A nanobody against a Bacillus LprI family protein

The target was a Bacillus protein of the LprI lysozyme inhibitor family. Its site was a largely helical surface, bordered by loops, where nonpolar side chains lay among charged ones. All structures and binding effects described here came from computation rather than measurement.

Target sequence: MSSLEKQEKHSENTVTTVDIRAEINNNYQLWDNKLNEIYRVLKNNMPANAFETLKSKQIAWIKAKESRVQAIINDPNNGTMALIEADEASYTMTKERCYELVNSYMN

Starting nanobody, numbered sequentially along the chain: EVQLQASGGGFVQPGGSLRLSCAASGATFSNSTMGWFRQAPGKEREFVSAIIDGPPVYHYYADSVKGRFTISRDNSKNTVYLQMNSLRAEDTATYYCAWRSLDPSSPVEAYWGQGTQVTVSS

Computed backbone of the complex, before any changes:
């Protein structure tokens, strides 16, 4: 996890919508890839009944993330800022989920 | 409870400057958005500027105000500012500050302050 945080880019001078969203999405992809790796490791190393419980929780988590993202996008007052906020929420939730799974199942 | 207090509006000539303030209580600036919106009579409320702190911190501006307005914050005073320079008649509006948590456990709805009037007229 700490090496992945070092790979994140956090520019101080990113000012356009396109550039801001690109940076957030690059960082999101680092953590989404990591989440998929964590999930695959757990699938391969857990008893089948315990993994079915985790699978259900992960499906629920995905739905919660998508619902939050959609609610942000649907706010009519924010325009293109809502897209940046939604990207930030998706990134943050995915990063936090990686830490939650590692803490709950890999220690 | 989140409360937002906007102030600093007034009457100014074209080309002049004003600085708006938005003092927040019950709100944290990390993992959140603080922003300014404006509404002229007979028009829909429109986005002006925001600080989005995920991390990292992004400063974002509507095209109509880029280069003229600067958003900033003072975390020790829990306050967000909008420095408005080179003001034009079309900037006349009631200006509102808003805050939204990006924390998934928090409500998604934004909290709005009372407006402060900015009038740009010769």
């Amino acid at each position: 996890m700490s090496s992945l945080e070092k790979q994140e880019k956090h520019s101080e001078n990113t000012v356009t919508t396109v550039d801001i969203r690109a940076e957030i999405n690059n960082n999101y992809q680092l953590w989404d890839n990591k989440l998929n790796e964590i999930y695959r490791v757990l699938k391969n190393n857990m008893p089948a009944n315990a993994f079915e419980t985790l699978k259900s929780k992960q499906i629920a988590w995905i739905k919660a993330k998508e619902s939050r993202v959609q609610a942000i996008i649907n706010d009519p007052n924010n325009g293109t800022m809502a897209l940046i906020e939604a990207d930030e929420a998706s990134y943050t939730m995915t990063k936090e989920r990686c830490y939650e799974l590692v803490n709950s199942y890999m220690n | 409870e989140v409360q937002l207090q906007a102030s600093g509006g007034g009457f100014v000539q074209p080309g002049g400057s004003l600085r708006l303030s938005c003092a927040a209580s019950g709100a944290t600036f990390s993992n959140s958005t603080m922003g300014w919106f404006r509404q002229a009579p007979g028009k829909e409320r429109e986005f002006v500027s925001a600080i989005i702190d995920g991390p990292p911190v992004y400063h974002y501006y509507a095209d109509s105000v880029k280069g003229r307005f600067t958003i900033s914050r003072d975390n020790s005073k829990n306050t967000v500012y909008l420095q408005m320079n080179s003001l034009r008649a079309e900037d006349t509006a009631t200006y509102y500050c808003a805050w939204r948590s990006l924390d998934p456990s928090s409500p998604v709805e934004a909290y709005w302050g009372q407006g402060t009037q900015v009038t740009v007229s010769s």

At the outset, the binder's Thr33, Phe37, Phe47, Ala50, Ile52 and Tyr60 gathered around target Met81, while CDR3 ran past target Arg68, Asp75 and Glu85. Each round modified the parent, meaning the best design up to that point.

Round 1 predicted that if P56F was made, the binder would bind the target far better. In CDR2, Pro56 had rested against target His10; phenylalanine kept that contact and also reached Glu8. Binder Pro55 settled against target Tyr91 and Thr92, and the Pro104 backbone gained a hydrogen bond to target Arg68, although Phe37 left target Met81. The gain may have reflected both the broad ring and a reseating of the loop. The mutant became the parent.

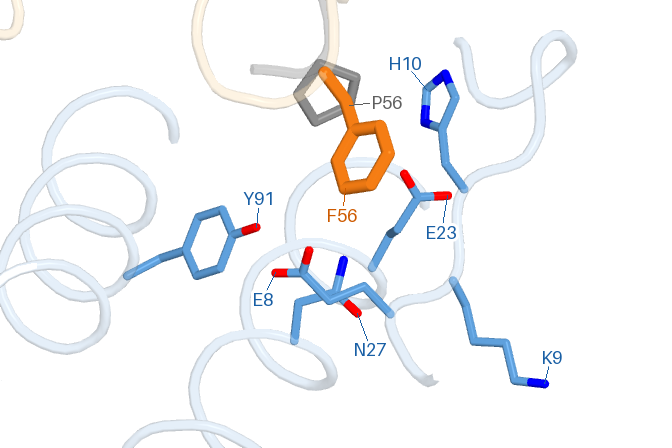
P56F near target Glu8, His10 and Tyr91, with the old side chain in gray, the new one in orange and target residues in blue. Throughout, dashed lines are the polar contacts of just the one model drawn; the description keeps to bonds found in a majority of the models.

In round 2, our model estimated that I52L boosted binding. This CDR2 side chain exchanged target Met81 for Glu85 while staying against Ile84 and Glu88. Binder Phe37 returned to Met81, and Tyr60 lost its hold on target Thr17. Leucine branches farther from the backbone than isoleucine, which perhaps suited the nonpolar stems of the glutamates. The mutation was kept.

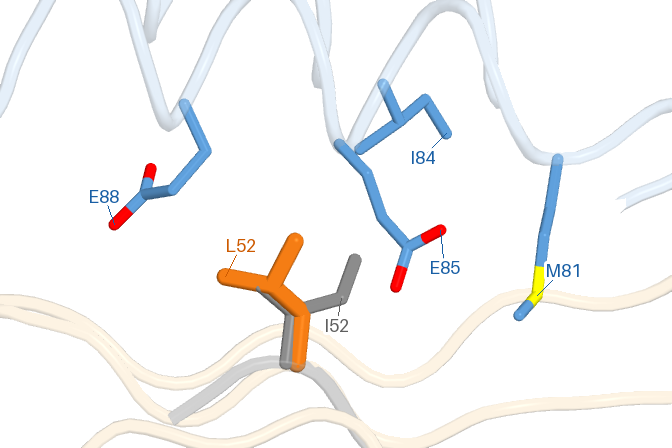
I52L beside target Met81, Ile84, Glu85 and Glu88.

The binder with L52I/Y58N, in round 3, was predicted to underperform the parent by a wide margin. One mutation undid the previous round, and the other removed a CDR2 tyrosine that lay against target His10, Ile20 and Ile24 and hydrogen bonded to Glu23. The mutant could not be placed reliably on the target, and this round alone could not apportion the loss. Both mutations were discarded.

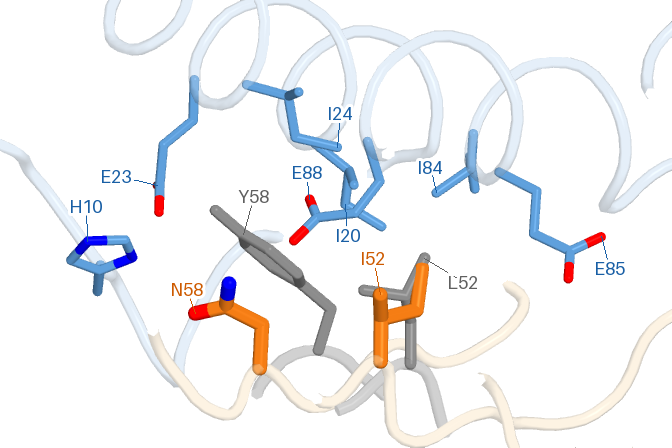
L52I/Y58N with target His10, Ile20, Glu23, Ile24, Ile84, Glu85 and Glu88.

If P55Q was made, as in round 4, the binder was expected to bind about equally well. Where CDR2 Pro55 had touched target Tyr91 and Thr92, glutamine kept Tyr91, hydrogen bonded to Lys95 and bonded through its backbone to Glu88. Packing losses elsewhere, including that of binder Phe56 against target Glu8, may have offset the new bonds. The parent was retained.

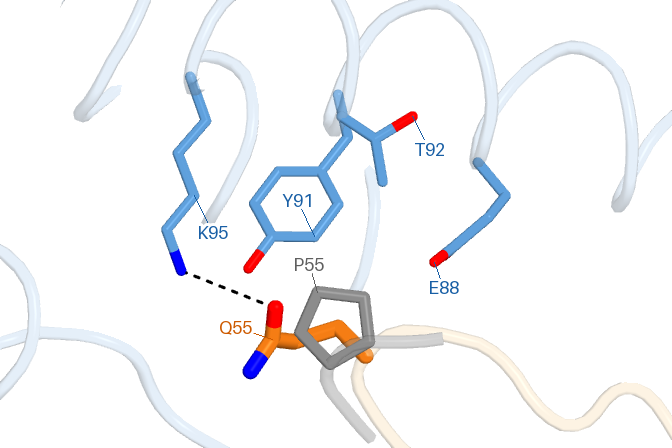
P55Q among target Glu88, Tyr91, Thr92 and Lys95.

For round 5, our model estimated that A110I left binding essentially unchanged. Ala110 of CDR3 had only grazed target Asp75, whereas isoleucine packed against it, but binder Arg100 lost a hydrogen bond to target Asn78. A hydrocarbon probably had little to gain from a small, charged partner. The mutation was not adopted.

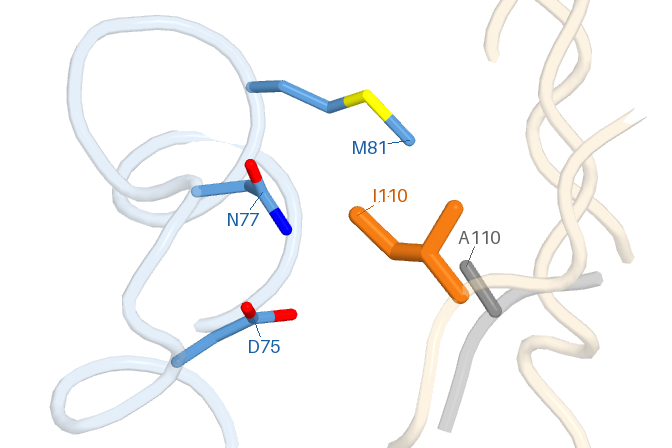
A110I near target Asp75, Asn77 and Met81.

In round 6, the binder with P107S matched the parent in predicted binding. Proline and serine alike merely brushed target Arg68, suggesting that this CDR3 side chain contributed little. The parent stood.

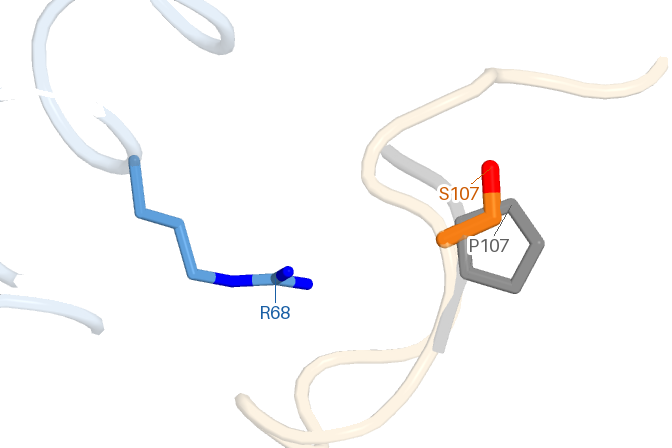
P107S beside target Arg68.

Round 7 predicted that if P55I was made, the binder would bind about as well as before. Isoleucine preserved proline's packing against target Tyr91 and Thr92 and added a backbone hydrogen bond to Glu88. As with glutamine, that bond brought no evident advantage, and the parent kept its proline.

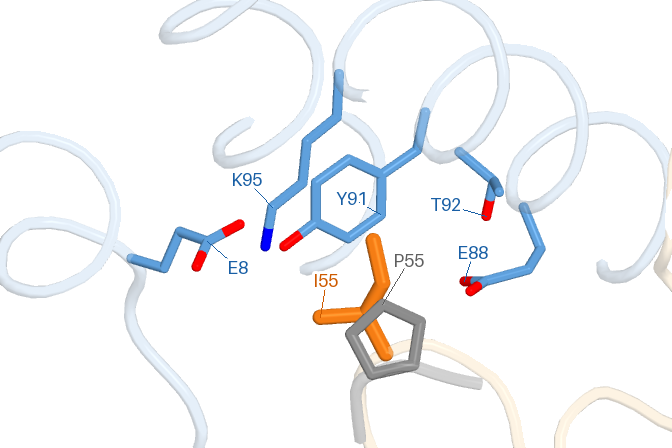
P55I with target Glu88, Tyr91, Thr92 and Lys95.

Our model estimated in round 8 that Y58H sharply diminished binding. No dependable arrangement of the complex emerged, so new contacts could not be read. Histidine is smaller and more polar than tyrosine, and presumably could not both cover target Ile20 and Ile24 and reach Glu23. The same shortcoming would apply to the asparagine of round 3. Binder Tyr58 stayed.

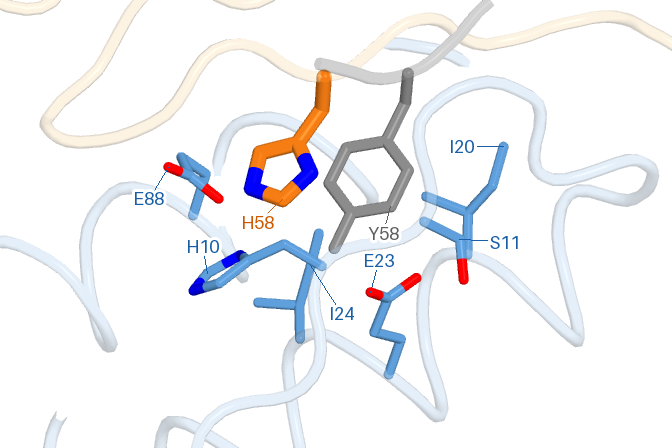
Y58H near target His10, Ile20, Glu23 and Ile24.

The binder with V108P, in round 9, was computed to be on a par with the parent. In CDR3, Val108 had contacted target Arg68, Ala71 and Ile72. Proline gave up Ile72, while the backbone of binder Ser101 gained a hydrogen bond to Arg68. The exchange appeared even and was not carried forward.

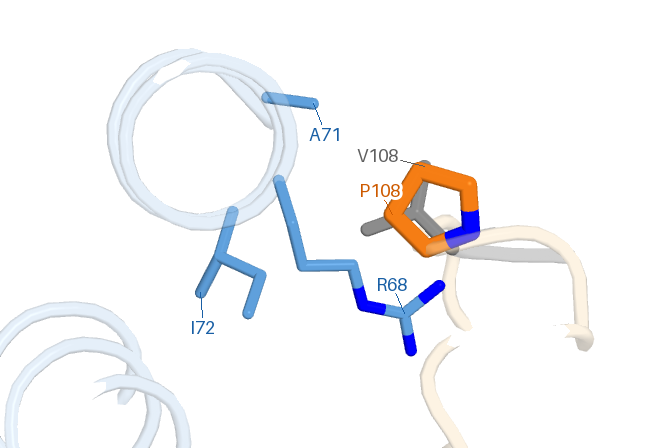
V108P beside target Arg68, Ala71 and Ile72.

If S106A was made, as in round 10, the binder was expected to bind equally well. This CDR3 residue hydrogen bonded to target Arg68 through its backbone both before and after, so the serine hydroxyl seemed dispensable. The parent was unchanged.

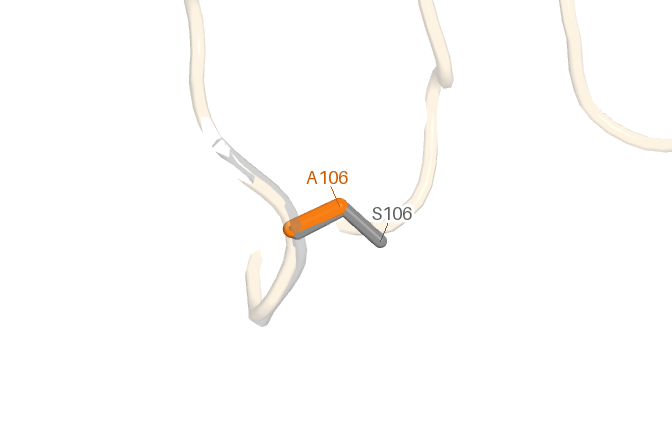
S106A, with no target residue close enough to be drawn.

In round 11, our model estimated that P55Q/A110I boosted binding. Gln55 again bonded to target Glu88 and Lys95, this time preserving proline's contacts with both Tyr91 and Thr92. Where alanine had skimmed target Asp75, Ile110 now lay against Asn78 and Met81, the latter a natural partner for a nonpolar side chain. Binder Arg100 lost its links to target Asp75 and Asn78, and Phe56 left target Glu8. Neither mutation had helped this same parent alone, so the benefit seemed to need both, perhaps through a small shift in how the binder sat. The double mutant became the parent.

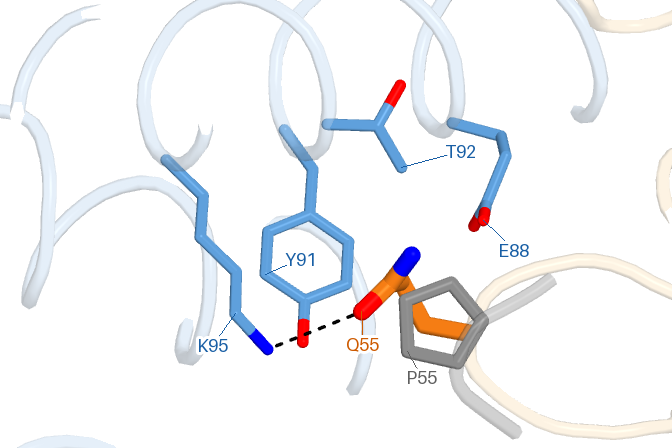
P55Q with target Glu88, Tyr91, Thr92 and Lys95.

The binder with I110P, in round 12, was predicted to underperform the new parent. Isoleucine's packing against target Asn78 and Met81 gave way to glancing contact with Asp75 and Asn78, and binder Tyr60 left target Thr80. Proline, like alanine, probably lacked the reach for Met81. Isoleucine was retained.

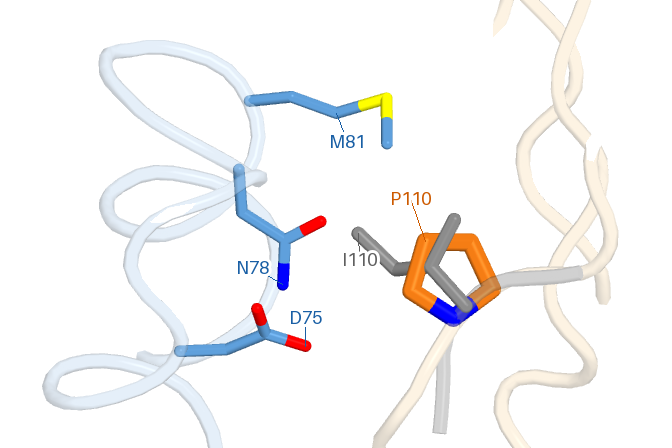
I110P near target Asp75, Asn78 and Met81.

Round 13 predicted that if Q55R was made, the binder would bind about equally well. Arginine kept the backbone bond to target Glu88 and the contact with Tyr91, and formed a salt bridge with Glu8. However, it lost Thr92 and replaced the hydrogen bond to Lys95 with a close approach of two positive charges. These effects plausibly cancelled, and glutamine stayed.

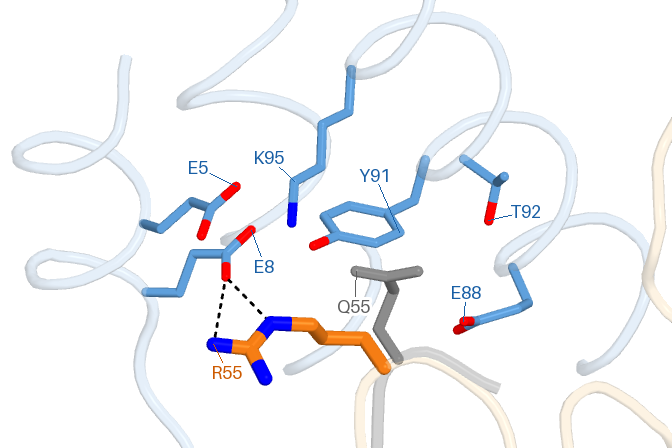
Q55R among target Glu8, Glu88, Tyr91 and Lys95.

For round 14, our model estimated that L52A greatly diminished binding. Leucine had spanned target Ile84, Glu85 and Glu88, whereas alanine scarcely reached Ile84. Binder Gln55 also lost target Thr92, and Ile110 lost target Met81. The truncation likely left a hollow in the interface that a restored salt bridge from binder Arg100 to target Asp75 could not make up for. It was rejected.

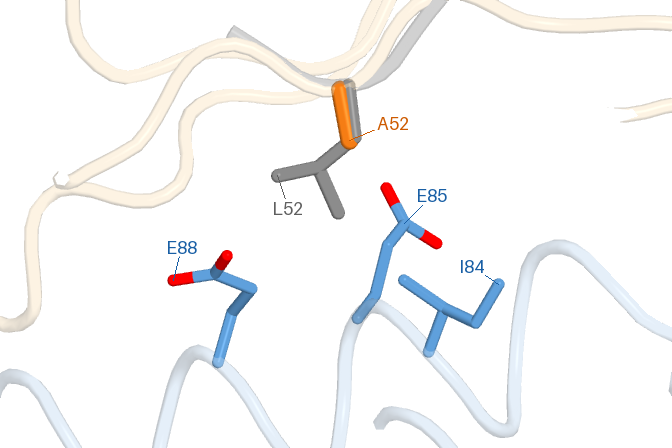
L52A beside target Ile84, Glu85 and Glu88.

In round 15, the binder with V108Y fell short of the parent in predicted binding. Tyrosine kept valine's contacts with target Arg68 and Ala71, added Ile72 and Asp75, and hydrogen bonded to Asp75 and Glu85. Yet binder Ile110 came away from target Asn78 and Met81, and Pro104 lost its backbone bond to target Arg68. The bulky ring apparently displaced interactions worth more than its own, and valine was kept.

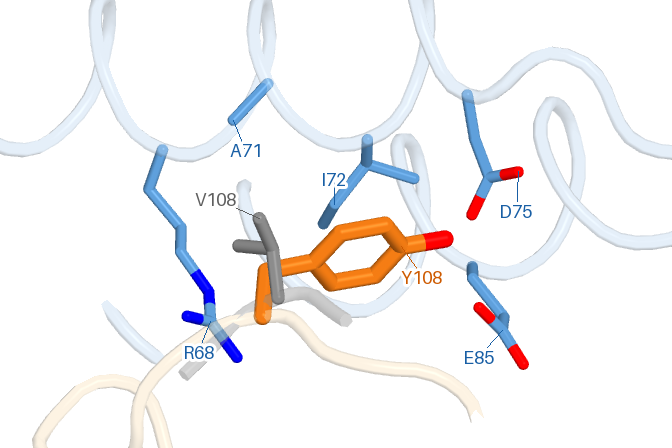
V108Y with target Arg68, Ala71, Ile72, Asp75 and Glu85.

Our model estimated in round 16 that G54F diminished binding. Gly54 of CDR2 had hardly met target Glu88, while phenylalanine packed against both Glu88 and Thr92. The contacts did not explain the decline, though the loop may have needed a backbone shape that glycine adopts more easily. The mutation was dropped.

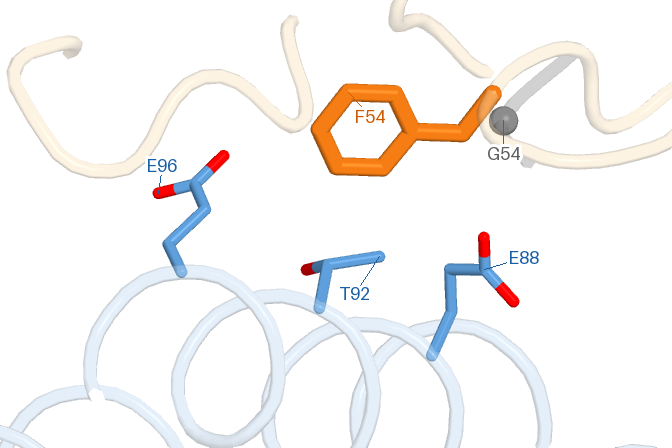
G54F near target Glu88, Thr92 and Glu96.

The binder with D103L, in round 17, was predicted to match the parent. Aspartate and leucine at this CDR3 position made the same backbone hydrogen bond to target Arg68, so the charge seemed unimportant. Binder Gln55 lost touch with target Thr92 at no clear cost, and the parent remained.

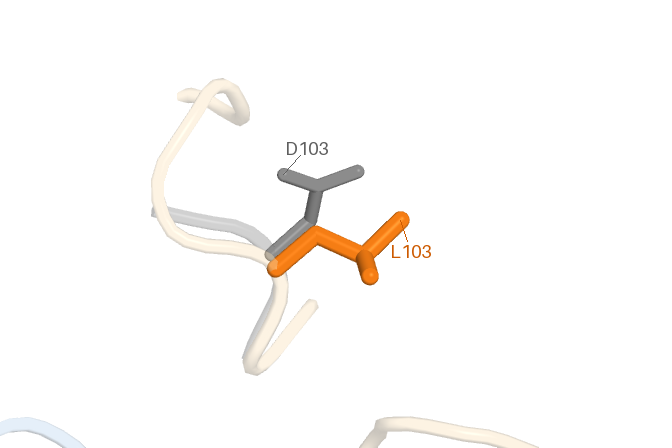
D103L, with no target residue near enough to appear.

The best design was the one from round 11. It carried I52L/P55Q/P56F/A110I, had a confidently modelled interface, and was predicted to bind far better than the starting nanobody.

Final sequence: EVQLQASGGGFVQPGGSLRLSCAASGATFSNSTMGWFRQAPGKEREFVSAILDGQFVYHYYADSVKGRFTISRDNSKNTVYLQMNSLRAEDTATYYCAWRSLDPSSPVEIYWGQGTQVTVSS

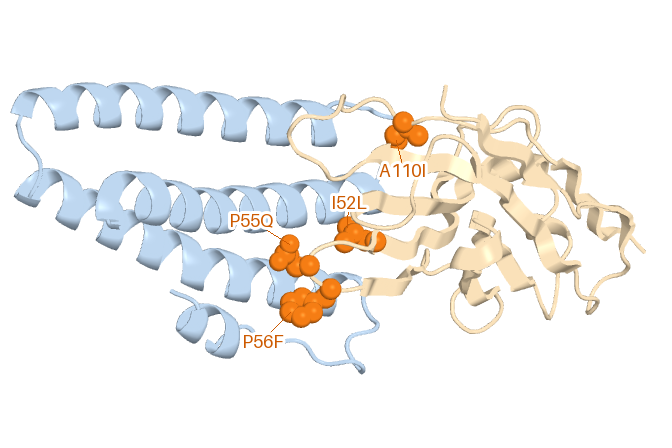
The whole final complex, with the target in pale blue, the binder in pale orange and the side chains that differ from the start as orange spheres.

The predictions favored a binder that surrounded target Met81 with Thr33, Phe37, Phe47 and Tyr60, and met target Glu85 with Thr33 and Arg100, although none of these binder residues was varied. The clearest preferences lay in CDR2: leucine at 52 against target Ile84, Glu85 and Glu88, phenylalanine at 56 against His10, and tyrosine at 58 across Ile20, Glu23 and Ile24. Glutamine at 55, bonding to target Lys95, and isoleucine at 110, reaching Met81, were favored as a pair. CDR3 held target Arg68 largely through its backbone, and tolerated the substitutions tried at 103, 106 and 107. The changes to avoid, by these predictions, were a smaller polar residue at 58, truncation at 52, proline at 110, and a bulky aromatic ring at 54 or 108, even where the ring added contacts.